Designing a minibinder against a Rhodoferax DUF2384 protein

The target is a DUF2384 domain-containing protein from Rhodoferax sp.: MPVTASVPTTQPDPGIVLAKATLKAATLLGFTGTVLGKVIGLSEASISRIGMGGRPLQPHTKEGELAALLVRTFSALDAMVGNDPQCRLAWLTSHNKALNGTPKDLMQTVQGLVLVTGYLDSMRTKI

The starting design is a helical minibinder of 82 residues: SPPASDEESPEEALEDFRRAKQSIEQAKASGDEEYLAILRENQPKDPEGVYEAFLREMGDELSEEERAELESLMDYIERELQ

The site spans a target helix bearing K20, L23, K24 and T27, a second bearing R49 and M52, and nearby loops, including G53 to P56. The binder's first helix lies along target R49, M52 and that loop, while its second follows the target's K20 to T27 stretch. All structures and outcomes here come from computation, and none has been checked in the laboratory. Each trial edits the best design so far, called the reference, and edits are carried forward only where stated.

Trial 1 makes A13L/S23Y/Q26T/N42S. Binder A13 and Q26 graze the target, while S23 hydrogen-bonds to the target's G53 backbone and N42 to its T27. How does the design fare? It underperforms the reference badly in silico. The new Y23 turns to target D13 and I16, and S42 keeps target L23 but no longer bonds to T27. Losing the original hydrogen bonds may be the cost, though no single edit can be blamed.

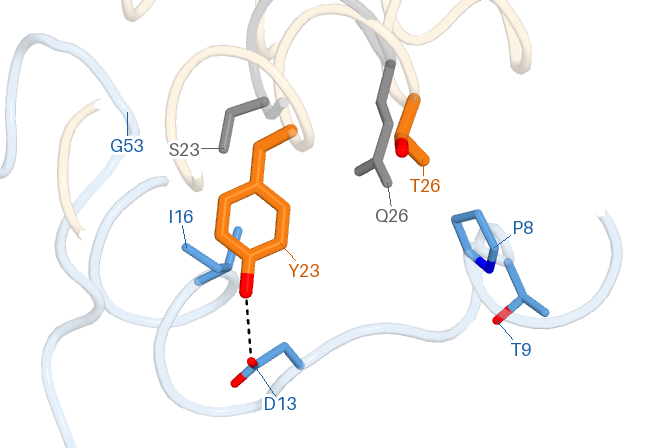
S23Y and Q26T are shown with target P8, T9, D13, I16 and G53, with old side chains in gray, new ones in orange and target residues in blue. In every panel, a dashed line is a polar contact in that particular model; some don't hold up in repeat predictions, and the text doesn't count them.

What does E7A/I77T do in trial 2, where binder E7 has no lasting contact and I77 rests on target M52? The pair is predicted to be harmless but brings no gain. T77 loses target M52, while binder Q43 trades its hydrogen bond to target G51 for contact with that methionine, perhaps compensating.

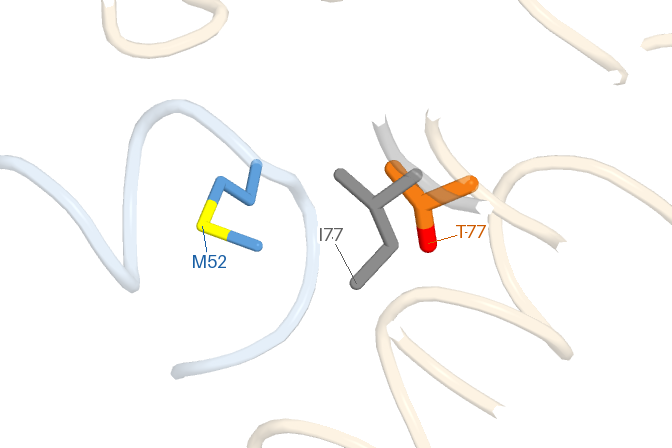
I77T is shown with target M52.

Trial 3 tries E7Y/M58I at binder positions that do not steadily touch the target. Does it matter? The design comes out about level with the reference. Neither new side chain engages the target, which probably explains the result, although binder F17 loses contact with target R49.

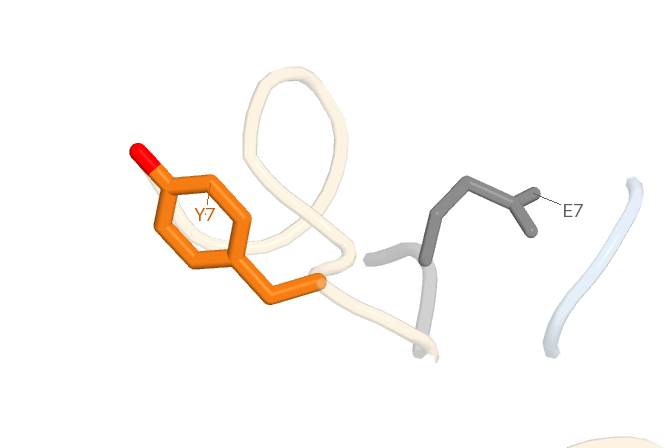
E7Y is shown with the old binder laid onto the new pose and no target residue near enough to draw.

Trial 4 combines D6P/E8D/A20P/I24L. Binder D6 hydrogen-bonds to the target's S43 backbone, E8 pairs with target R55, and A20 rests on target M52, which binder I24 grazes. What follows? The set is predicted to be harmful. The pose shifts, P6 lets go, and the shorter D8 scarcely reaches the target arginines. P20 meets target M52, G53 and G54, while L24 makes no steady contact. The lost polar contacts and a proline within a helix are both plausible causes.

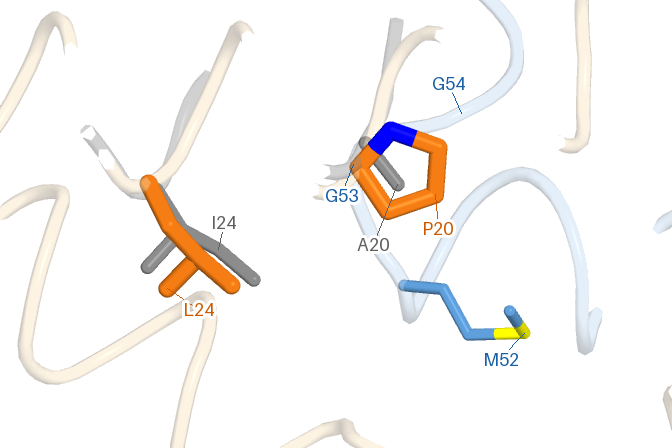
A20P and I24L are shown with target M52, G53 and G54.

In trial 5, what happens when A20K alone replaces the binder's alanine against target M52? The edit is predicted to be very harmful. The lysine touches target M52 and G53, but the pose shifts and binder F17 loses target R49 and M52. A long, charged side chain seems to fit poorly where a methyl group allows close approach.

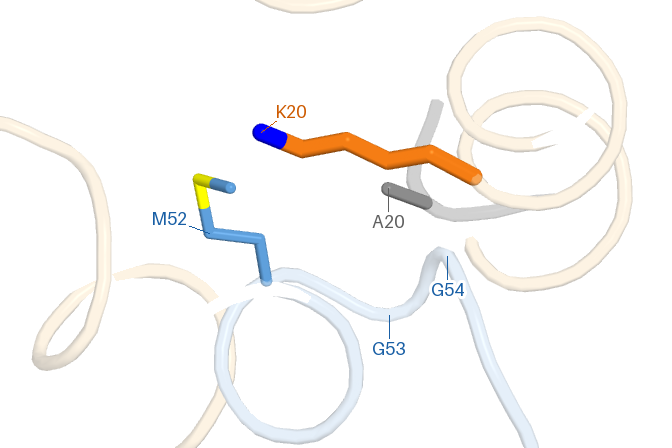
A20K is shown with target M52, G53 and G54.

Trial 6 makes F17Y/S23N. Binder F17 lies against target R49 and M52, and S23 bonds to the target's G53 backbone. What is the effect? This design outperforms the reference in silico and takes its place. Y17 keeps the ring's partners, N23 keeps the hydrogen bond, and binder A13 now settles against target R49. A more polar ring may suit the neighboring arginine, but either edit could be responsible.

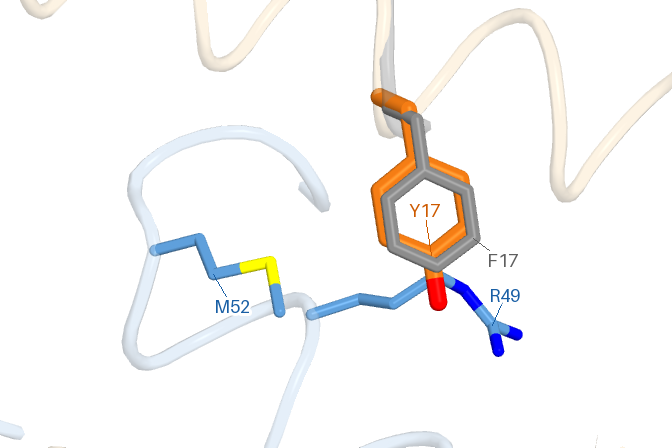
F17Y is shown with target R49 and M52.

How does P3T fare in trial 7, at a binder loop position with no lasting target contact? It is predicted to be harmless, and the reference stays. The threonine finds no partner either, suggesting that this position contributes little to the interface.

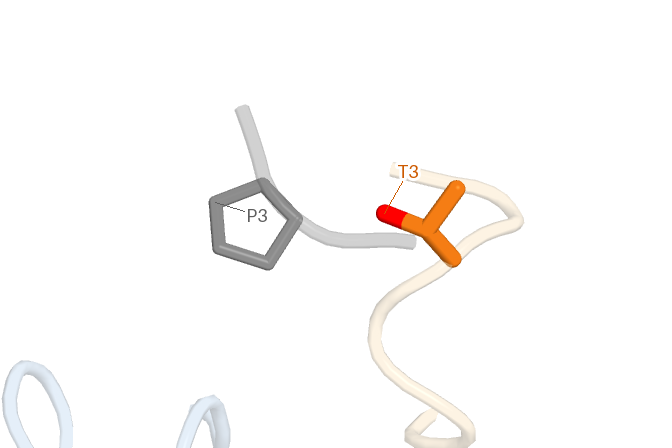
P3T is shown with the old binder laid onto the new pose and no target residue within drawing range.

Trial 8 introduces E34V/L39Q. Binder E34 forms a salt bridge with target K24, and L39 sits against target M52 and G53. What results? The design underperforms by a wide margin in silico. It adopts a different pose, in which neither new residue holds the target. Removing a charge pair and making a hydrophobic contact polar probably unseats the second helix, though their shares cannot be separated.

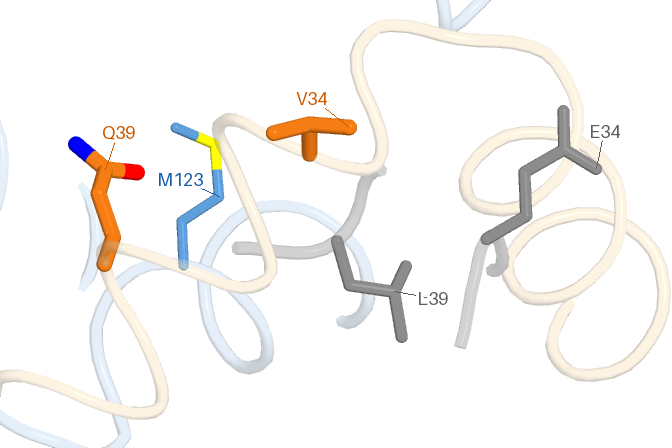
L39Q and E34V are shown with target M123, the old binder laid onto the new pose.

Trial 9 makes D16N/N42E. Binder D16 forms a salt bridge with target R49, while N42 touches target L23 and bonds to T27. What comes of relocating the negative charge? The pair is predicted to be strongly harmful. N16 keeps target G54 and R55 but loses R49. E42 adds contact with target A26 and a bond to the T27 backbone, while binder D32 loses its pairing with target K20. The additions apparently cannot repay the lost salt bridges.

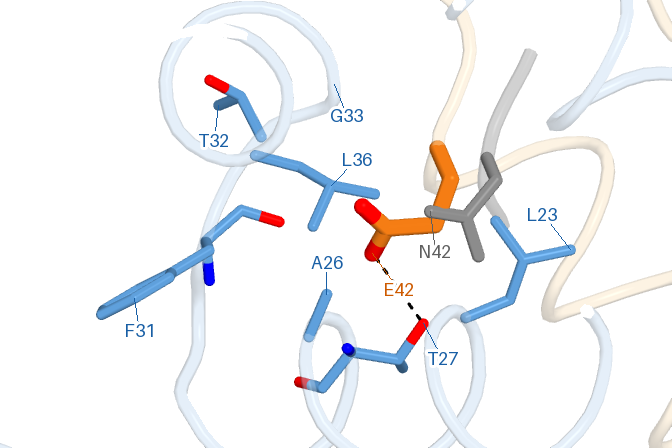
N42E is shown with nearby target residues, including L23, A26 and T27.

Trial 10 tries I24V/E34I/Y35F/L39V. Binder I24 grazes target M52, E34 pairs with target K24, Y35 lies on target K20, and L39 meets target M52 and G53. How does it compare? In silico, it greatly underperforms the reference. The binder takes another pose, with F35 against target L77, M80, W91 and M123. As in trial 8, changing binder E34 and L39 accompanies a new pose, suggesting that one or both help specify the site.

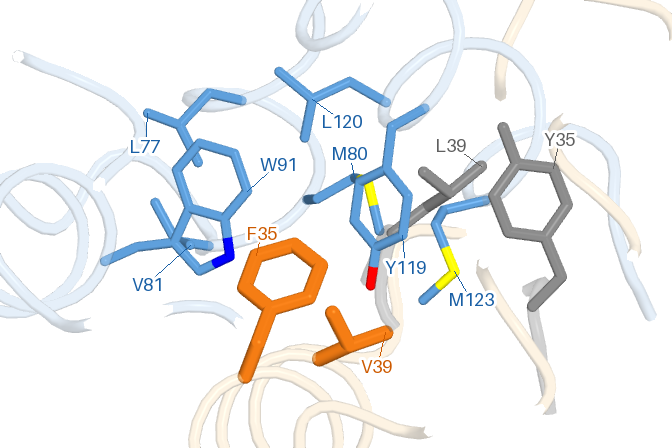
Y35F and L39V are shown with target residues including L77, M80, W91 and M123, the old binder laid onto the new pose.

What does E8N/D16P do in trial 11, given that binder E8 pairs with target R49 and R55, and binder D16 with R49? It is predicted to be very harmful. N8 has no steady contact, P16 touches target R49 and G54 without a salt bridge, and binder R19 loses its bond to the target's G54 backbone. Removing the acids likely hurts, and proline may also distort the helix.

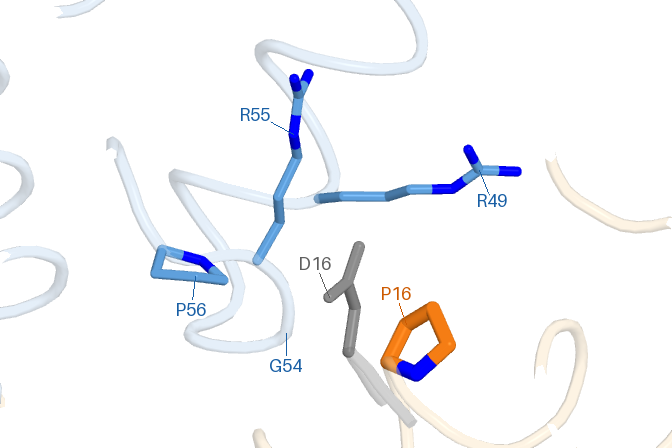
D16P is shown with target R49, G54, R55 and P56.

Trial 12 makes E8W/Q26K, replacing the binder's glutamate beside target R49 and R55 and a glutamine with no lasting contact. Where does this leave the design? It underperforms severely in silico. W8 only brushes target R49, and K26 finds no partner. With other contacts unchanged, the lost salt bridges are the likeliest cause, though the added positive charge could contribute near this basic site.

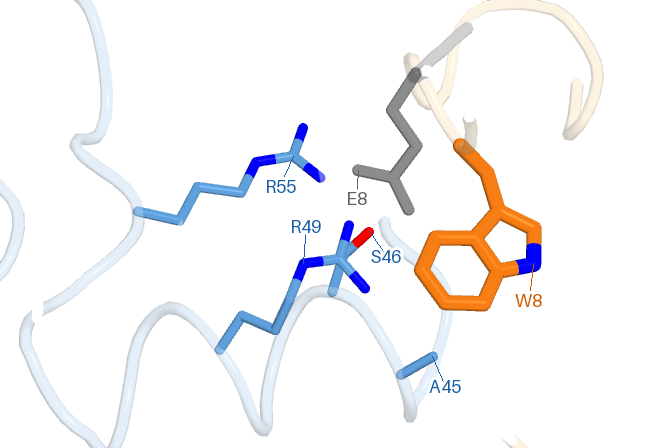
E8W is shown with target A45, S46, R49 and R55.

In trial 13, A13L/E41Q changes binder residues resting on target R49 and T27, respectively. What is the result? The edits are predicted to be harmful. L13 still meets target R49, but Q41 hardly reaches T27, and binder M74 loses target M52. Extra bulk beside the arginine or a looser second helix could account for it.

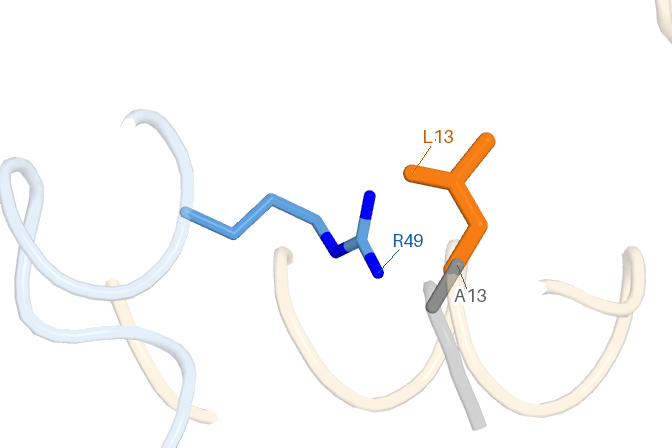
A13L is shown with target R49.

Trial 14 isolates I24L, at a binder residue that only grazes target M52. What does exchanging these isomers do? The design falls far behind, underperforming the reference in silico. L24 has no steady contact, the pose shifts, and binder E8 and I77 lose target R55 and M52, respectively. Isoleucine's shape may help position the binder's helices. The milder loss in trial 4, which included this edit, suggests that its cost depends on context.

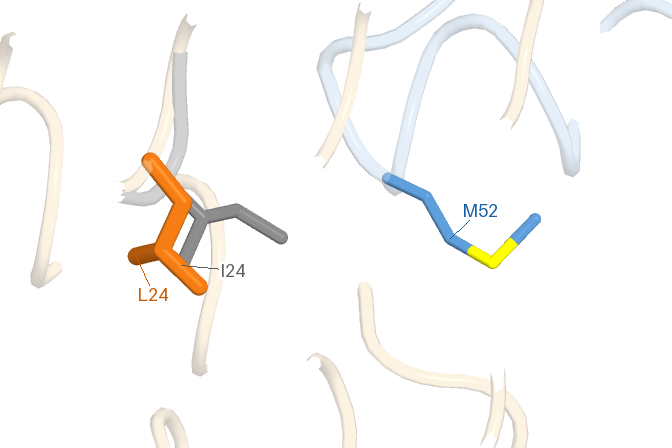
I24L is shown with target M52.

Trial 15 combines P10A/Q22K/Q43K/D75A. Of these binder residues, only Q43 holds the target, through a hydrogen bond to its G51 backbone. How does the combination fare? It is predicted to be helpful and becomes the reference. K43 merely brushes target G51, but binder P44 now rests on target S48 and M52, while binder M74 loses M52. Better seating of that loop, or alanines that favor helices, might explain the gain, but no edit is isolated.

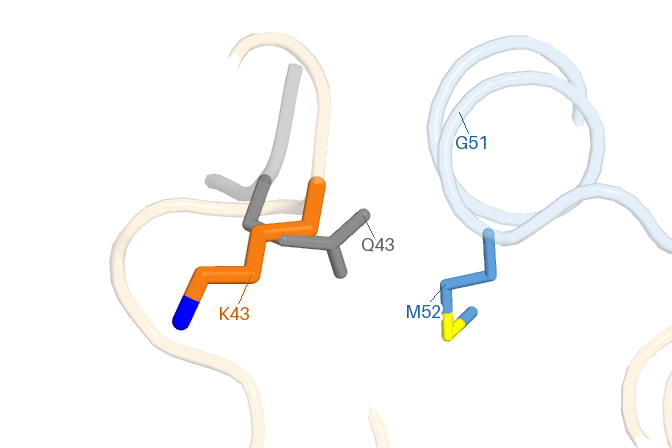
Q43K is shown with target G51 and M52.

What happens in trial 16 with E7G, at a binder loop position without a steady target partner? The design outperforms the reference in silico, so the edit is kept. G7 has no partner either, and the contacts do not explain the gain. Designs with alanine or tyrosine here made no headway, so flexibility between binder D6 and E8 is a better guess than charge removal alone.

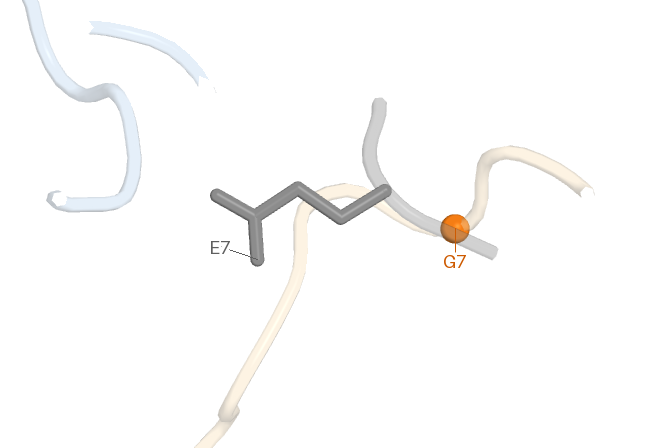
E7G is shown with the old binder laid onto the new pose and no target residue close enough to draw.

Trial 17 makes E8G/A20F/E41D/I77V. Binder E8 pairs with target R49, E41 touches target T27, and A20 and I77 lie against target M52. What follows? The set is predicted to be severely harmful. The binder cannot be placed reliably, so new contacts cannot be read. Earlier trials make the lost acid at position 8 and the bulk at position 20 reasonable suspects.

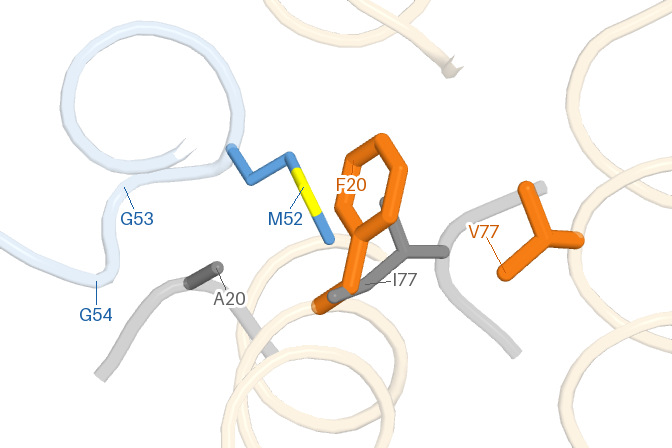
A20F and I77V are shown with target M52, G53 and G54.

In trial 18, L81Y replaces a binder leucine that now only brushes target M52. How does the larger ring fare? It underperforms sharply in silico. Y81 lies against target M52 and hydrogen-bonds to its backbone, yet the pose shifts. Making room for the ring may cost more across the interface than the local contacts return.

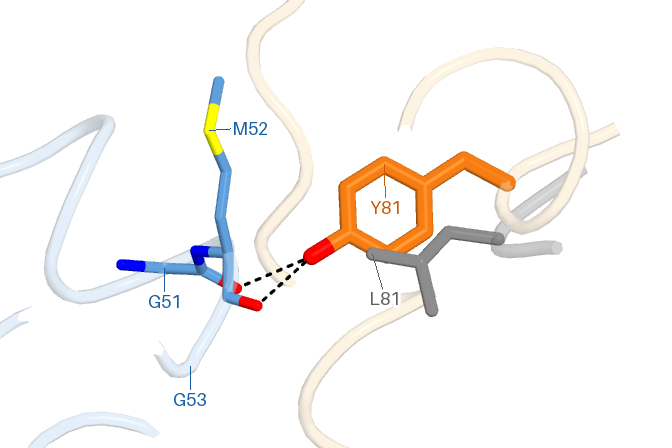
L81Y is shown with target G51, M52 and G53.

Trial 19 tries N42L/L81W. Binder N42 hydrogen-bonds to target T27 and the L23 backbone, while binder L81 grazes target M52. What is the effect? The pair is predicted to be highly harmful. The new leucine touches target L23 without those bonds, W81 presses on target M52, and binder A13, I38 and L39 lose contacts. Lost hydrogen bonding and crowding near the methionine may both contribute.

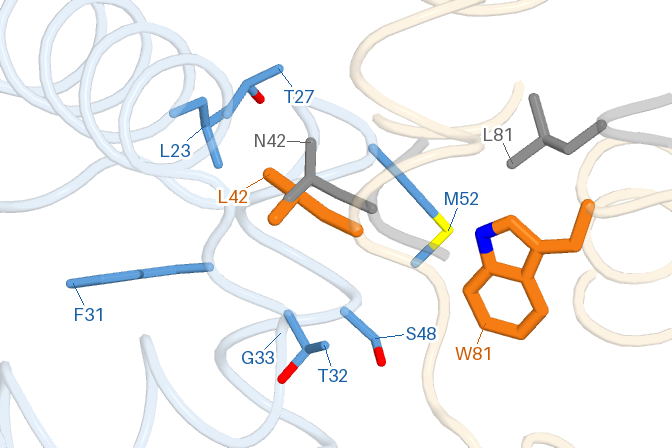
N42L and L81W are shown with target residues including L23, T27, S48 and M52.

The best design overall is that of trial 16, carrying E7G/P10A/F17Y/Q22K/S23N/Q43K/D75A: SPPASDGESAEEALEDYRRAKKNIEQAKASGDEEYLAILRENKPKDPEGVYEAFLREMGDELSEEERAELESLMAYIERELQ

It far outperforms the starting design in silico, and its interface is predicted with confidence.

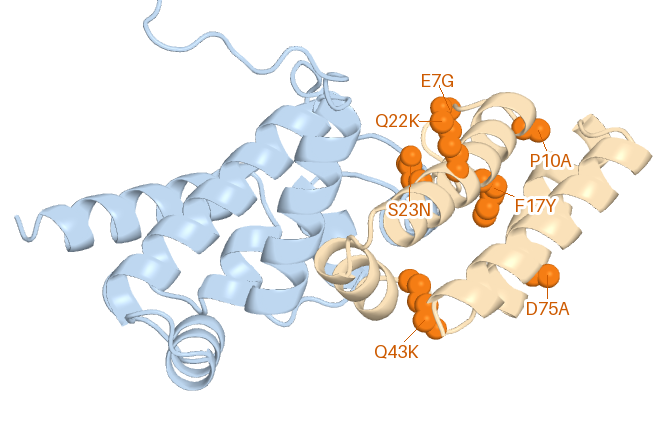
The whole final complex is shown with the target in pale blue, the binder in pale orange and side chains that differ from the start as orange spheres.

The predictions favor a binder that meets this target's positive charges with acids: E8 and D16 toward target R49, and E34 toward target K24. Around target M52 they favor a close, mostly hydrophobic fit, with an aromatic ring at binder position 17, a small alanine at 20 and leucine at 39, supported by isoleucine at 24. Binder Y35 and I38 cover the target helix around K20. Small polar side chains supply hydrogen bonds: binder D6 to target S43 and S46, N23 to the target's G53 backbone, and N42 to target T27 and the L23 backbone. Glycine is preferred at binder position 7.

The clearest things to avoid, each tested alone, are lysine at binder position 20, leucine at 24 and tyrosine at 81. With less certainty, because the edits came in groups, the predictions also disfavor removing the interface acids, replacing binder L39 or N42, and putting proline in the middle of the first helix. They favor preserving the pose and its charge pairs over adding contacts with bulkier side chains.